Biochemist: The target is a RelE/ParE family toxin from a type II toxin-antitoxin system of the Terrabacteria group.

Its sequence is: MSSLRWTLEASEALEPLSESERIALFTNLELLEQFPAMYPVRQRGRYVGLRYFVLKKRWLVYYRLLDSGLILVFSIVAARVQPQ

The starting 94-residue minibinder is: GEKEADKGIKELEKQLKELMKKARKRGKEIAKKVKNEDLPDVIESVETSLQYLIDEAKKSGPKEKARIIKAAKKLLKMKAETLEEFFEYVLENQ

The two are predicted to dock like this:
Amino acid sequence: MSSLRWTLEASEALEPLSESERIALFTNLELLEQFPAMYPVRQRGRYVGLRYFVLKKRWLVYYRLLDSGLILVFSIVAARVQPQ
Amino acid sequence: GEKEADKGIKELEKQLKELMKKARKRGKEIAKKVKNEDLPDVIESVETSLQYLIDEAKKSGPKEKARIIKAAKKLLKMKAETLEEFFEYVLENQ
């Protein structure tokens, strides 16, 4: 199983999550520790090169699988809403 | 046994195919109304992750196969719900 580490940004994003969002997050992370490569890699944009999954309604969780086998949870952000 | 696990995998494949068919159709309809750059990637992440688990189950021994199938069924139900919520979010937030 792979170990998890969190950027400061990602760890701060945990605080406002609801109980149901936290449950969904850690359910996904439990599987991710067993299968760290299960999610696709972003091909373009700000998060290019990071792996990602959708979490409860609107959240995207970005993570990186390091050569050491460590999983670095990079950020948790709301899916983009077009301003125009 | 092995027969029950193979049936579980076949059911998962069918359910994933049906989910992705609906999700892609709905995604195309939404894309006509709203530009959201995350929409295709959200749909892709659901398909990729569930297919990955199905493939892992196929090459696993009986105990691990049963465990992965159970986890994949739970994930499929959760992601199907998440996709519906995501589509509503995109439409509501233009």
């Amino acid at each position: 199983m792979s170990s998890l580490r969190w950027t400061l940004e990602a760890s701060e994003a945990l605080e406002p999550l609801s109980e149901s969002e936290r449950i969904a997050l850690f359910t996904n992370l439990e599987l991710l520790e067993q299968f760290p490569a299960m999610y696709p890699v972003r091909q373009r944009g700000r998060y290019v090169g990071l792996r990602y999954f959708v979490l409860k309604k609107r959240w995207l969780v970005y993570y990186r699988l390091l050569d050491s086998g460590l999983i670095l949870v990079f950020s948790i952000v709301a899916a983009r809403v077009q301003p125009q | 046994g092995e027969k029950e696990a193979d049936k579980g995998i076949k059911e998962l494949e069918k359910q994933l195919k049906e989910l992705m068919k609906k999700a892609r159709k709905r995604g195309k309809e939404i894309a006509k109304k709203v530009k959201n750059e995350d929409l295709p990637d959200v749909i892709e992440s659901v398909e990729t992750s569930l297919q990955y688990l199905i493939d892992e189950a196929k090459k696993s021994g009986p105990k691990e196969k049963a465990r992965i199938i159970k986890a994949a069924k739970k994930l499929l139900k959760m992601k199907a719900e998440t996709l519906e919520e995501f589509f509503e979010y995109v439409l509501e937030n233009q």

Where does it sit?

Structural biologist: Across the target's helical Leu31, a loop carrying Phe35, Met38 and Pro40, and a strand carrying Tyr52 and Val54, with basic Arg42, Lys56 and Arg80 alongside. The binder mainly uses its second and third helices. Every structure and outcome here is computed, not measured.

Biochemist: Does changing binder Ser45 to Trp and Phe86 to Asp damage binding?

Structural biologist: Ser45 rests against target Pro40 and Tyr52, Phe86 against target Lys57 and Ala79. Predicted binding suffers badly, and no reliable complex emerges. Tryptophan may crowd the interface, or aspartate may spoil nonpolar packing.

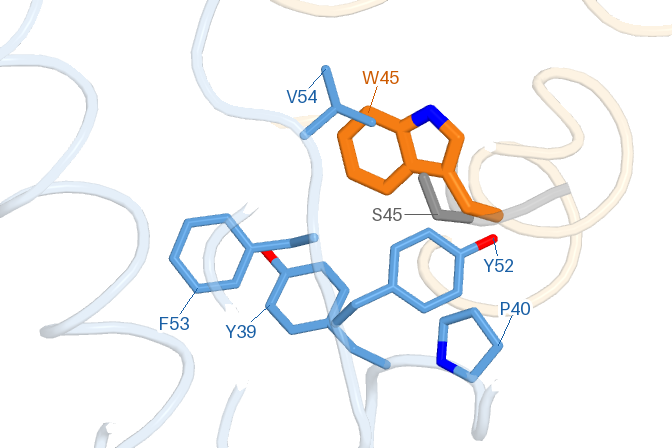
Ser45 to Trp near target Pro40 and Tyr52, with the old side chain gray, the new orange and target residues blue. Here and below, any dashes link polar atoms that lie close in one sampled model; only those that persist from model to model count as bonds in the text.

Biochemist: Would Val42 to Ala with Tyr52 to Glu make a stronger or weaker binder?

Structural biologist: Val42 meets target Val54, and the binder's Tyr52 covers target Phe35, Ala37 and Met38. Much weaker, by prediction. The binder finds no convincing placement, probably because helix 2 loses hydrophobic surface.

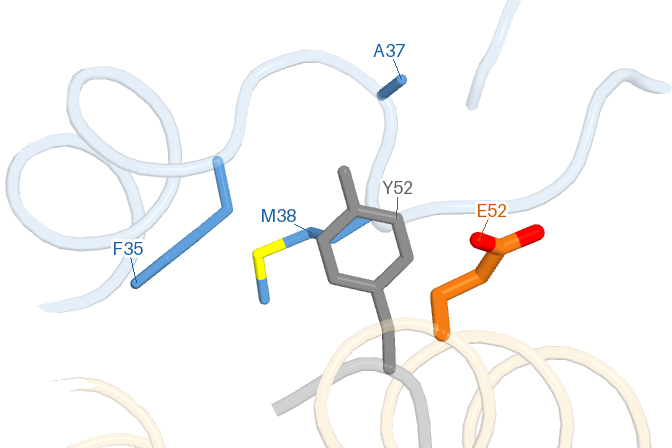
Binder Tyr52 to Glu beside target Phe35, Ala37 and Met38.

Biochemist: How would you classify Glu37 to Gln with Ser45 to Asn?

Structural biologist: Loop residue Glu37 grazes target Arg42 and Gln82; Ser45 faces target Pro40 and Tyr52. Predicted neutral. Asn45 adds a hydrogen bond to target Tyr52's backbone, perhaps offset by lost packing at binder Asp38 and Asp41.

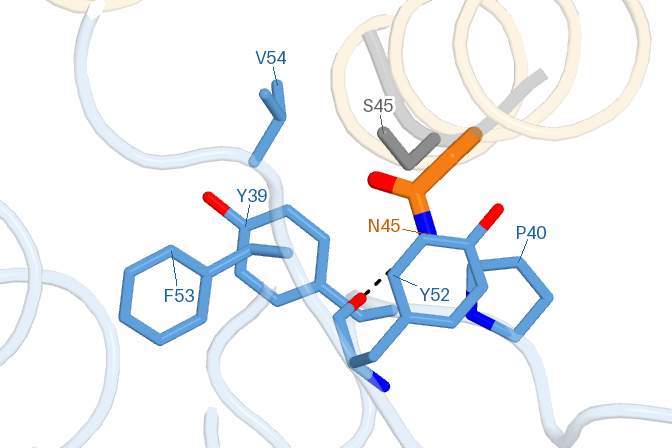
Ser45 to Asn beside target Pro40 and Tyr52.

Biochemist: Do Asp41 to Asn and binder Tyr52 to Met hurt?

Structural biologist: Asp41 forms a salt bridge with target Arg42; Tyr52 covers the target's Phe35 loop. Predicted binding is stable. Asn41 hydrogen-bonds to target Arg42 and Tyr52, and Met52 retains target Met38, which may be compensation enough.

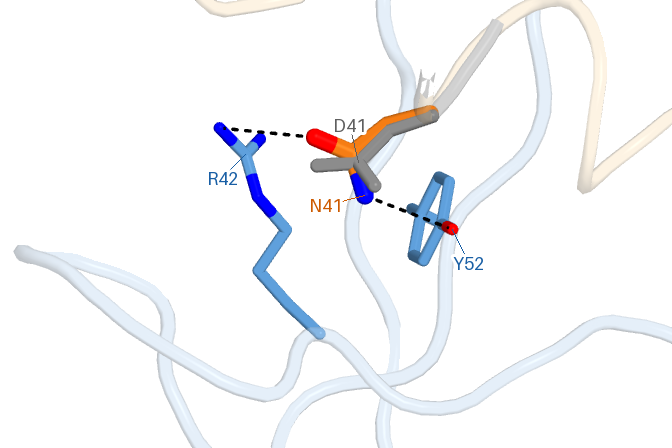
Asp41 to Asn beside target Arg42 and Tyr52.

Biochemist: Stronger or weaker with Asn36 to Ser and Ser45 to Ala?

Structural biologist: Asn36, in the loop, has no lasting partner; Ser45 touches target Pro40 and Tyr52. Predicted stronger, so this becomes the parent. Ala45 keeps that packing, Ser36 hydrogen-bonds to target Arg80's backbone, and binder Lys35 pairs backbones with target Gln82. Loop anchoring or alanine's helix preference could be responsible.

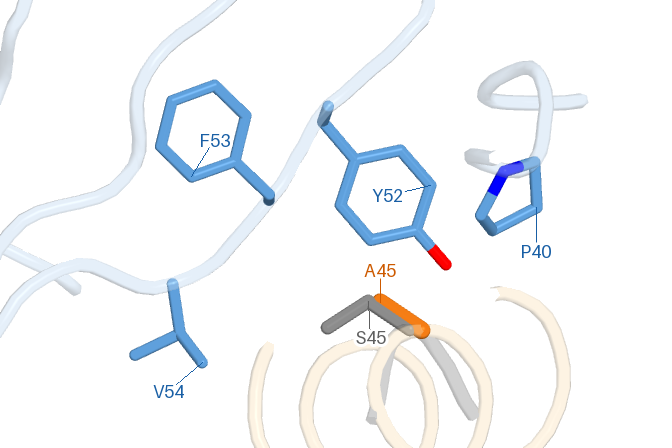
Ser45 to Ala beside target Pro40 and Tyr52.

Biochemist: Does Val34 to His with Asp41 to Gln enhance or reduce affinity?

Structural biologist: Val34 brushes the target's tail around Gln82; Asp41 engages target Arg42 and Tyr52. The computed effect is neutral. His34 makes no steady contact, while Gln41 keeps the packing and backbone hydrogen bond, suggesting the charge is dispensable.

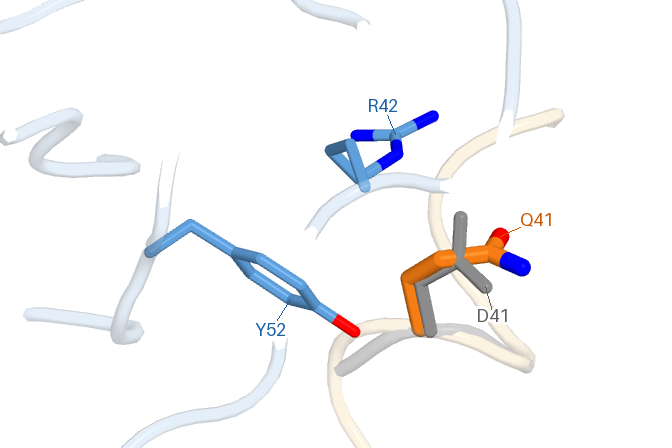
Asp41 to Gln beside target Arg42 and Tyr52.

Biochemist: In helix 3, do Met78 to Ser and Tyr89 to Glu impair binding?

Structural biologist: Met78 skims target Thr27 and Asn28; Tyr89 contacts target Arg58, Val81 and Ala79's backbone. Modelled binding holds. Ser78 loses touch, while Glu89 lies against target Lys57 and Arg58, whose positive charge may compensate.

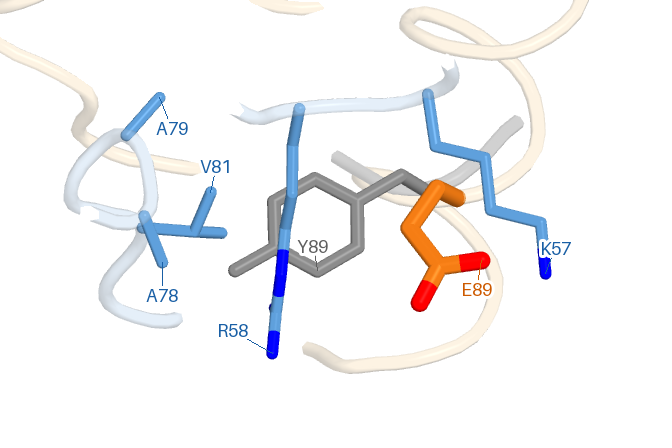
Tyr89 to Glu near target Lys57, Arg58 and Val81.

Biochemist: Would Thr82 to Pro with Tyr89 to Leu strengthen or weaken it?

Structural biologist: Thr82 sits against target Val54 and Lys56; Tyr89 reaches target Arg58, Ala79 and Val81. Expect a far weaker binder. Of those partners, Pro82 keeps only Lys56 and Leu89 only Arg58. Proline plausibly distorts helix 3, though its effect isn't isolated.

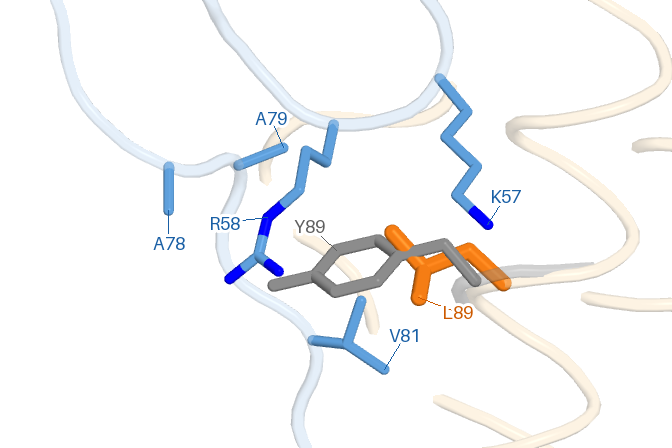
Tyr89 to Leu near target Arg58, Ala79 and Val81.

Biochemist: Classify Ser49 to Ala with Lys74 to Leu.

Structural biologist: Ser49 touches target Met38 and Tyr39; Lys74 just reaches target Thr27. Predicted affinity-enhancing, and this is the new parent. Ala49 keeps both partners, Leu74 meets target Leu31, and binder Leu75 gains target Met38. Together they probably match this hydrophobic patch better.

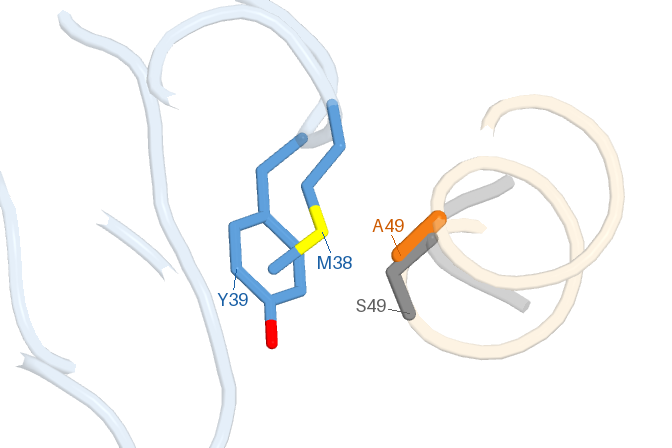
Ser49 to Ala beside target Met38 and Tyr39.

Biochemist: Are Val34 to Ser and Val46 to Lys damaging?

Structural biologist: Val34 lightly contacts the target's tail, and Val46 target Val54. Computed binding suffers greatly, with no dependable arrangement. Such faint contacts don't explain it; burying lysine's charge might.

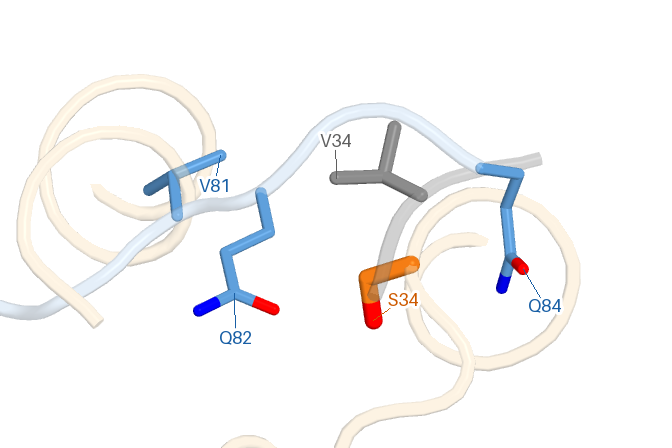
Val34 to Ser, overlaid on the parent's pose, near target Val81, Gln82 and Gln84.

Biochemist: Is the binder stronger or weaker with Asp38 to Gln and Thr48 to Glu?

Structural biologist: Asp38 bridges target Arg42 and Arg80; Thr48 leans on target Pro40. Weaker, as modelled. Glu48 keeps its contact, but Gln38 loses both salt bridges, and binder Glu37 loses its own to Arg80. Those arginines seem to favor a negative partner here.

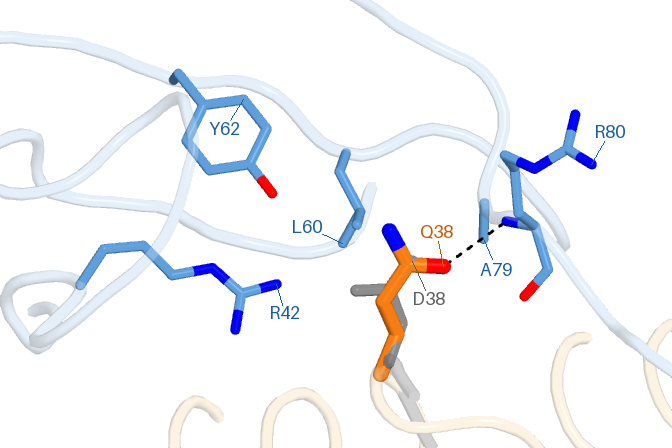
Asp38 to Gln near target Arg42, Leu60 and Arg80.

Biochemist: Where would you class Lys33 to Glu with Ile68 to Ala?

Structural biologist: Lys33, in helix 1, grazes target Gln84; Ile68 touches target Phe35. Neutral for predicted affinity. Glu33 pairs backbones with Gln84, and binder Ala71 joins Ala68 against Phe35, perhaps making up for the smaller side chain.

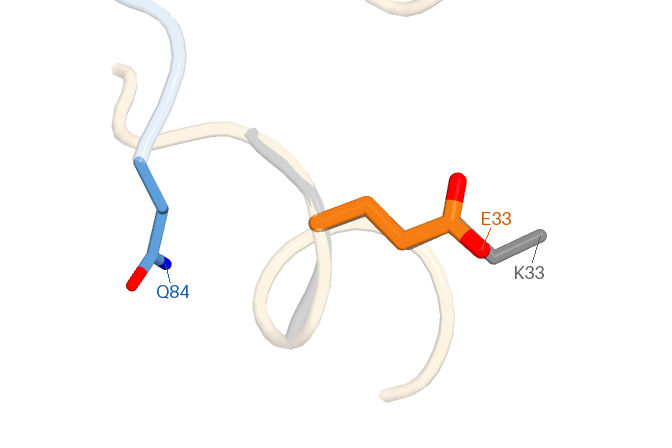
Lys33 to Glu beside target Gln84.

Biochemist: Do Lys35 to Gln and Ile68 to Tyr harm binding?

Structural biologist: Lys35 pairs backbones with target Gln82; Ile68 meets target Phe35. No, predicted binding is steady. Both contacts survive, the first presumably because it needs no particular side chain.

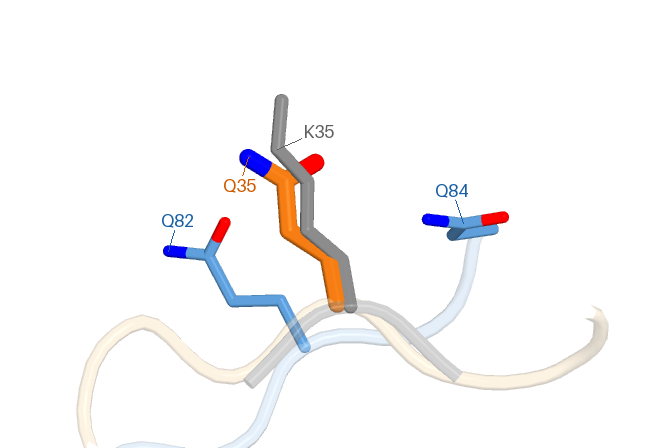
Lys35 to Gln beside target Gln82 and Gln84.

Biochemist: With Ala45 to Val and Met78 to Phe, is the design stronger or weaker?

Structural biologist: Ala45 fits against target Pro40 and Tyr52, Met78 against target Thr27 and Asn28. Far weaker in prediction. Phe78 has no steady partner. Val45 adds target Tyr39 and Phe53, but binder Asp41 loses its backbone hydrogen bond to target Tyr52. The branched side chain may wedge helix 2 away.

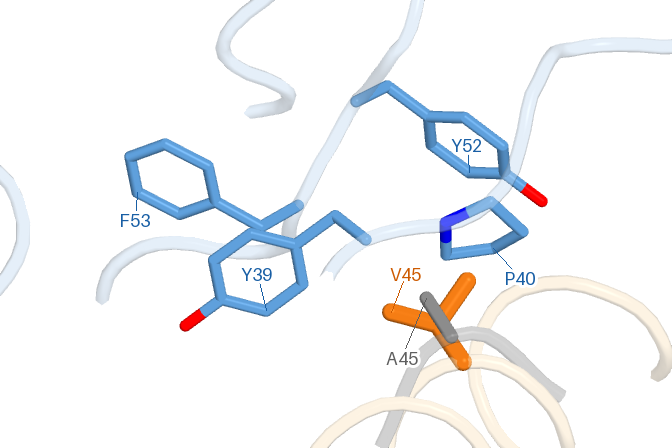
Ala45 to Val among target Tyr39, Pro40, Tyr52 and Phe53.

Biochemist: Is Lys33 to Tyr with Ala45 to Lys enhancing, reducing or neutral?

Structural biologist: Lys33 skims target Gln84; Ala45 nestles against target Pro40 and Tyr52. Sharply affinity-reducing, by prediction. Tyr33 pairs backbones with Gln84 and Lys45 keeps both partners, but binder Asp38 loses its bridge to target Arg80. A long, positive side chain probably fits poorly near target Arg42.

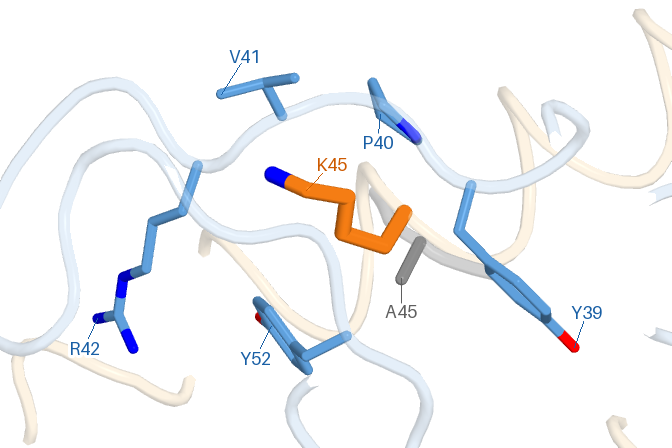
Ala45 to Lys near target Pro40, Arg42 and Tyr52.

Biochemist: Does binding suffer from Lys32 to Asp and Ser36 to Ala?

Structural biologist: Lys32 brushes target Gln84; Ser36 hydrogen-bonds to target Arg80's backbone. Computed binding is stable. Asp32 stays peripheral and Ala36 loses that bond, but a new backbone bond from binder Glu37 to Arg80 may substitute.

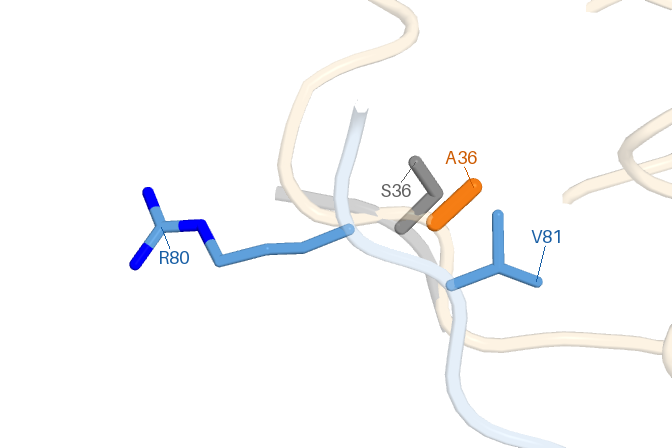
Ser36 to Ala beside target Arg80 and Val81.

Biochemist: Would you call Lys79 to Phe with Val90 to Ala stronger or weaker?

Structural biologist: Lys79 hydrogen-bonds to target Asn28 and Val54's backbone; Val90 touches target Val81. Predicted weaker. Ala90 keeps its contact. Phe79 lies against target Tyr39 and Val54, but its ring cannot supply those hydrogen bonds, a likely cost.

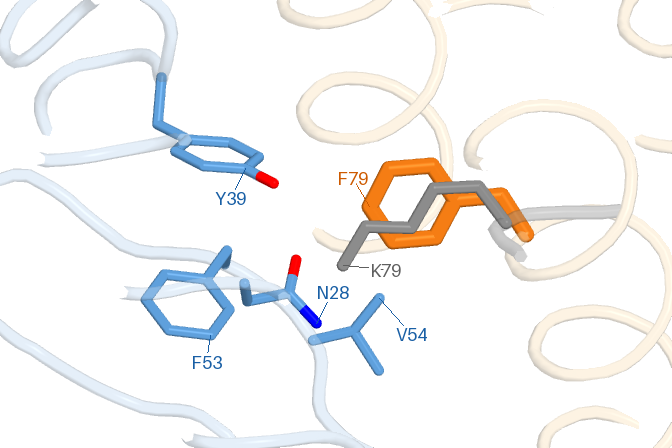
Lys79 to Phe near target Asn28, Tyr39 and Val54.

Biochemist: How do you class Arg67 to Lys with Leu75 to Met?

Structural biologist: Arg67 hydrogen-bonds to target Gln34; Leu75 contacts target Leu31 and Met38. Affinity-reducing, as computed. Lys67 loses the bond, Met75 loses Met38, and binder Leu74 leaves Leu31. Packing seems the likelier cause, since both designs changing Ile68 shed that bond harmlessly.

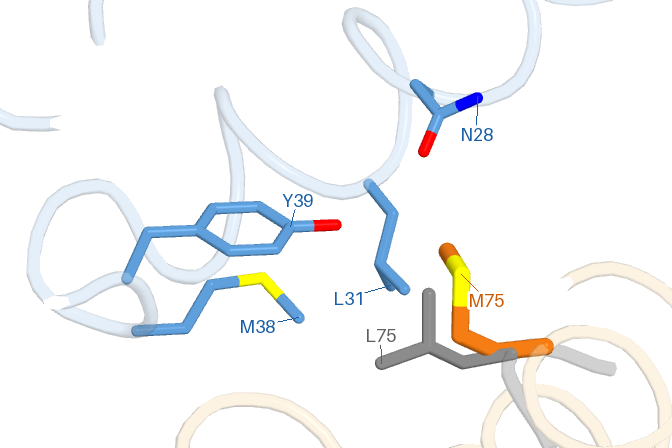
Leu75 to Met near target Leu31 and Met38.

Biochemist: Do Lys32 to Asn and binder Tyr52 to Phe damage binding?

Structural biologist: Lys32 grazes target Gln84; Tyr52 covers target Phe35, Ala37 and Met38. They do; predicted binding drops. Asn32 loses contact. Phe52 keeps all three partners, yet binder Ala49, Leu74 and Leu75 lose packing. Removing the hydroxyl might shift the helices, but the contacts don't show how.

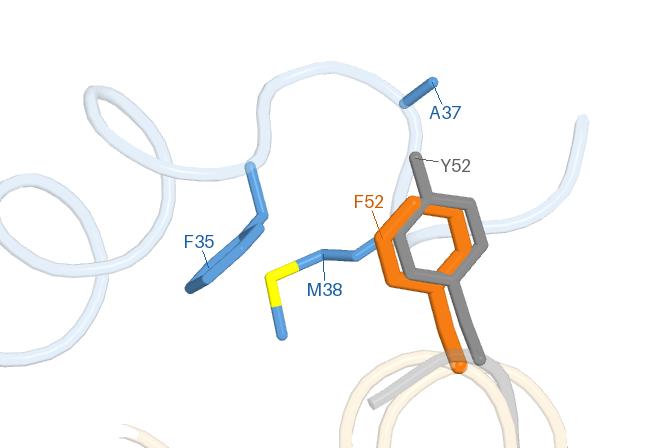
Binder Tyr52 to Phe beside target Phe35, Ala37 and Met38.

Biochemist: Which design is best overall?

Structural biologist: The one carrying Asn36 to Ser, Ser45 to Ala, Ser49 to Ala and Lys74 to Leu. It is predicted to be far better than the start, with a confidently modelled interface.

Its sequence is: GEKEADKGIKELEKQLKELMKKARKRGKEIAKKVKSEDLPDVIEAVETALQYLIDEAKKSGPKEKARIIKAAKLLLKMKAETLEEFFEYVLENQ

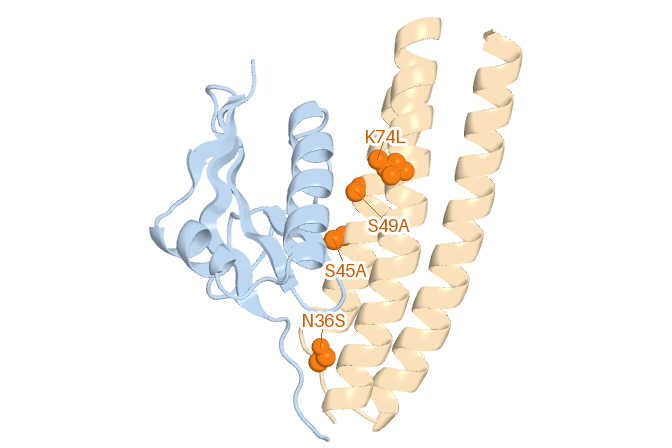
The final complex, with the target pale blue, the binder pale orange and side chains differing from the start as orange spheres.

Biochemist: So what does this target want?

Structural biologist: The changes come in pairs, so individual preferences are inferences. The predictions favor small residues at binder positions 45 and 49, leucines at 74 and 75 against the target's Leu31 and Met38 patch, and tyrosine at 52 over its Phe35 loop, though methionine is tolerated there. They also favor binder Asp38 between the target's arginines, Lys79 as a hydrogen-bond donor, and a loop that pairs backbones with the target's tail. Binder positions 35, 41 and 68 are more forgiving.

They disfavor tryptophan, valine or lysine at binder position 45, although asparagine passes. They also argue against proline within helix 3, and against charges replacing binder Val46, Tyr52 or Phe86.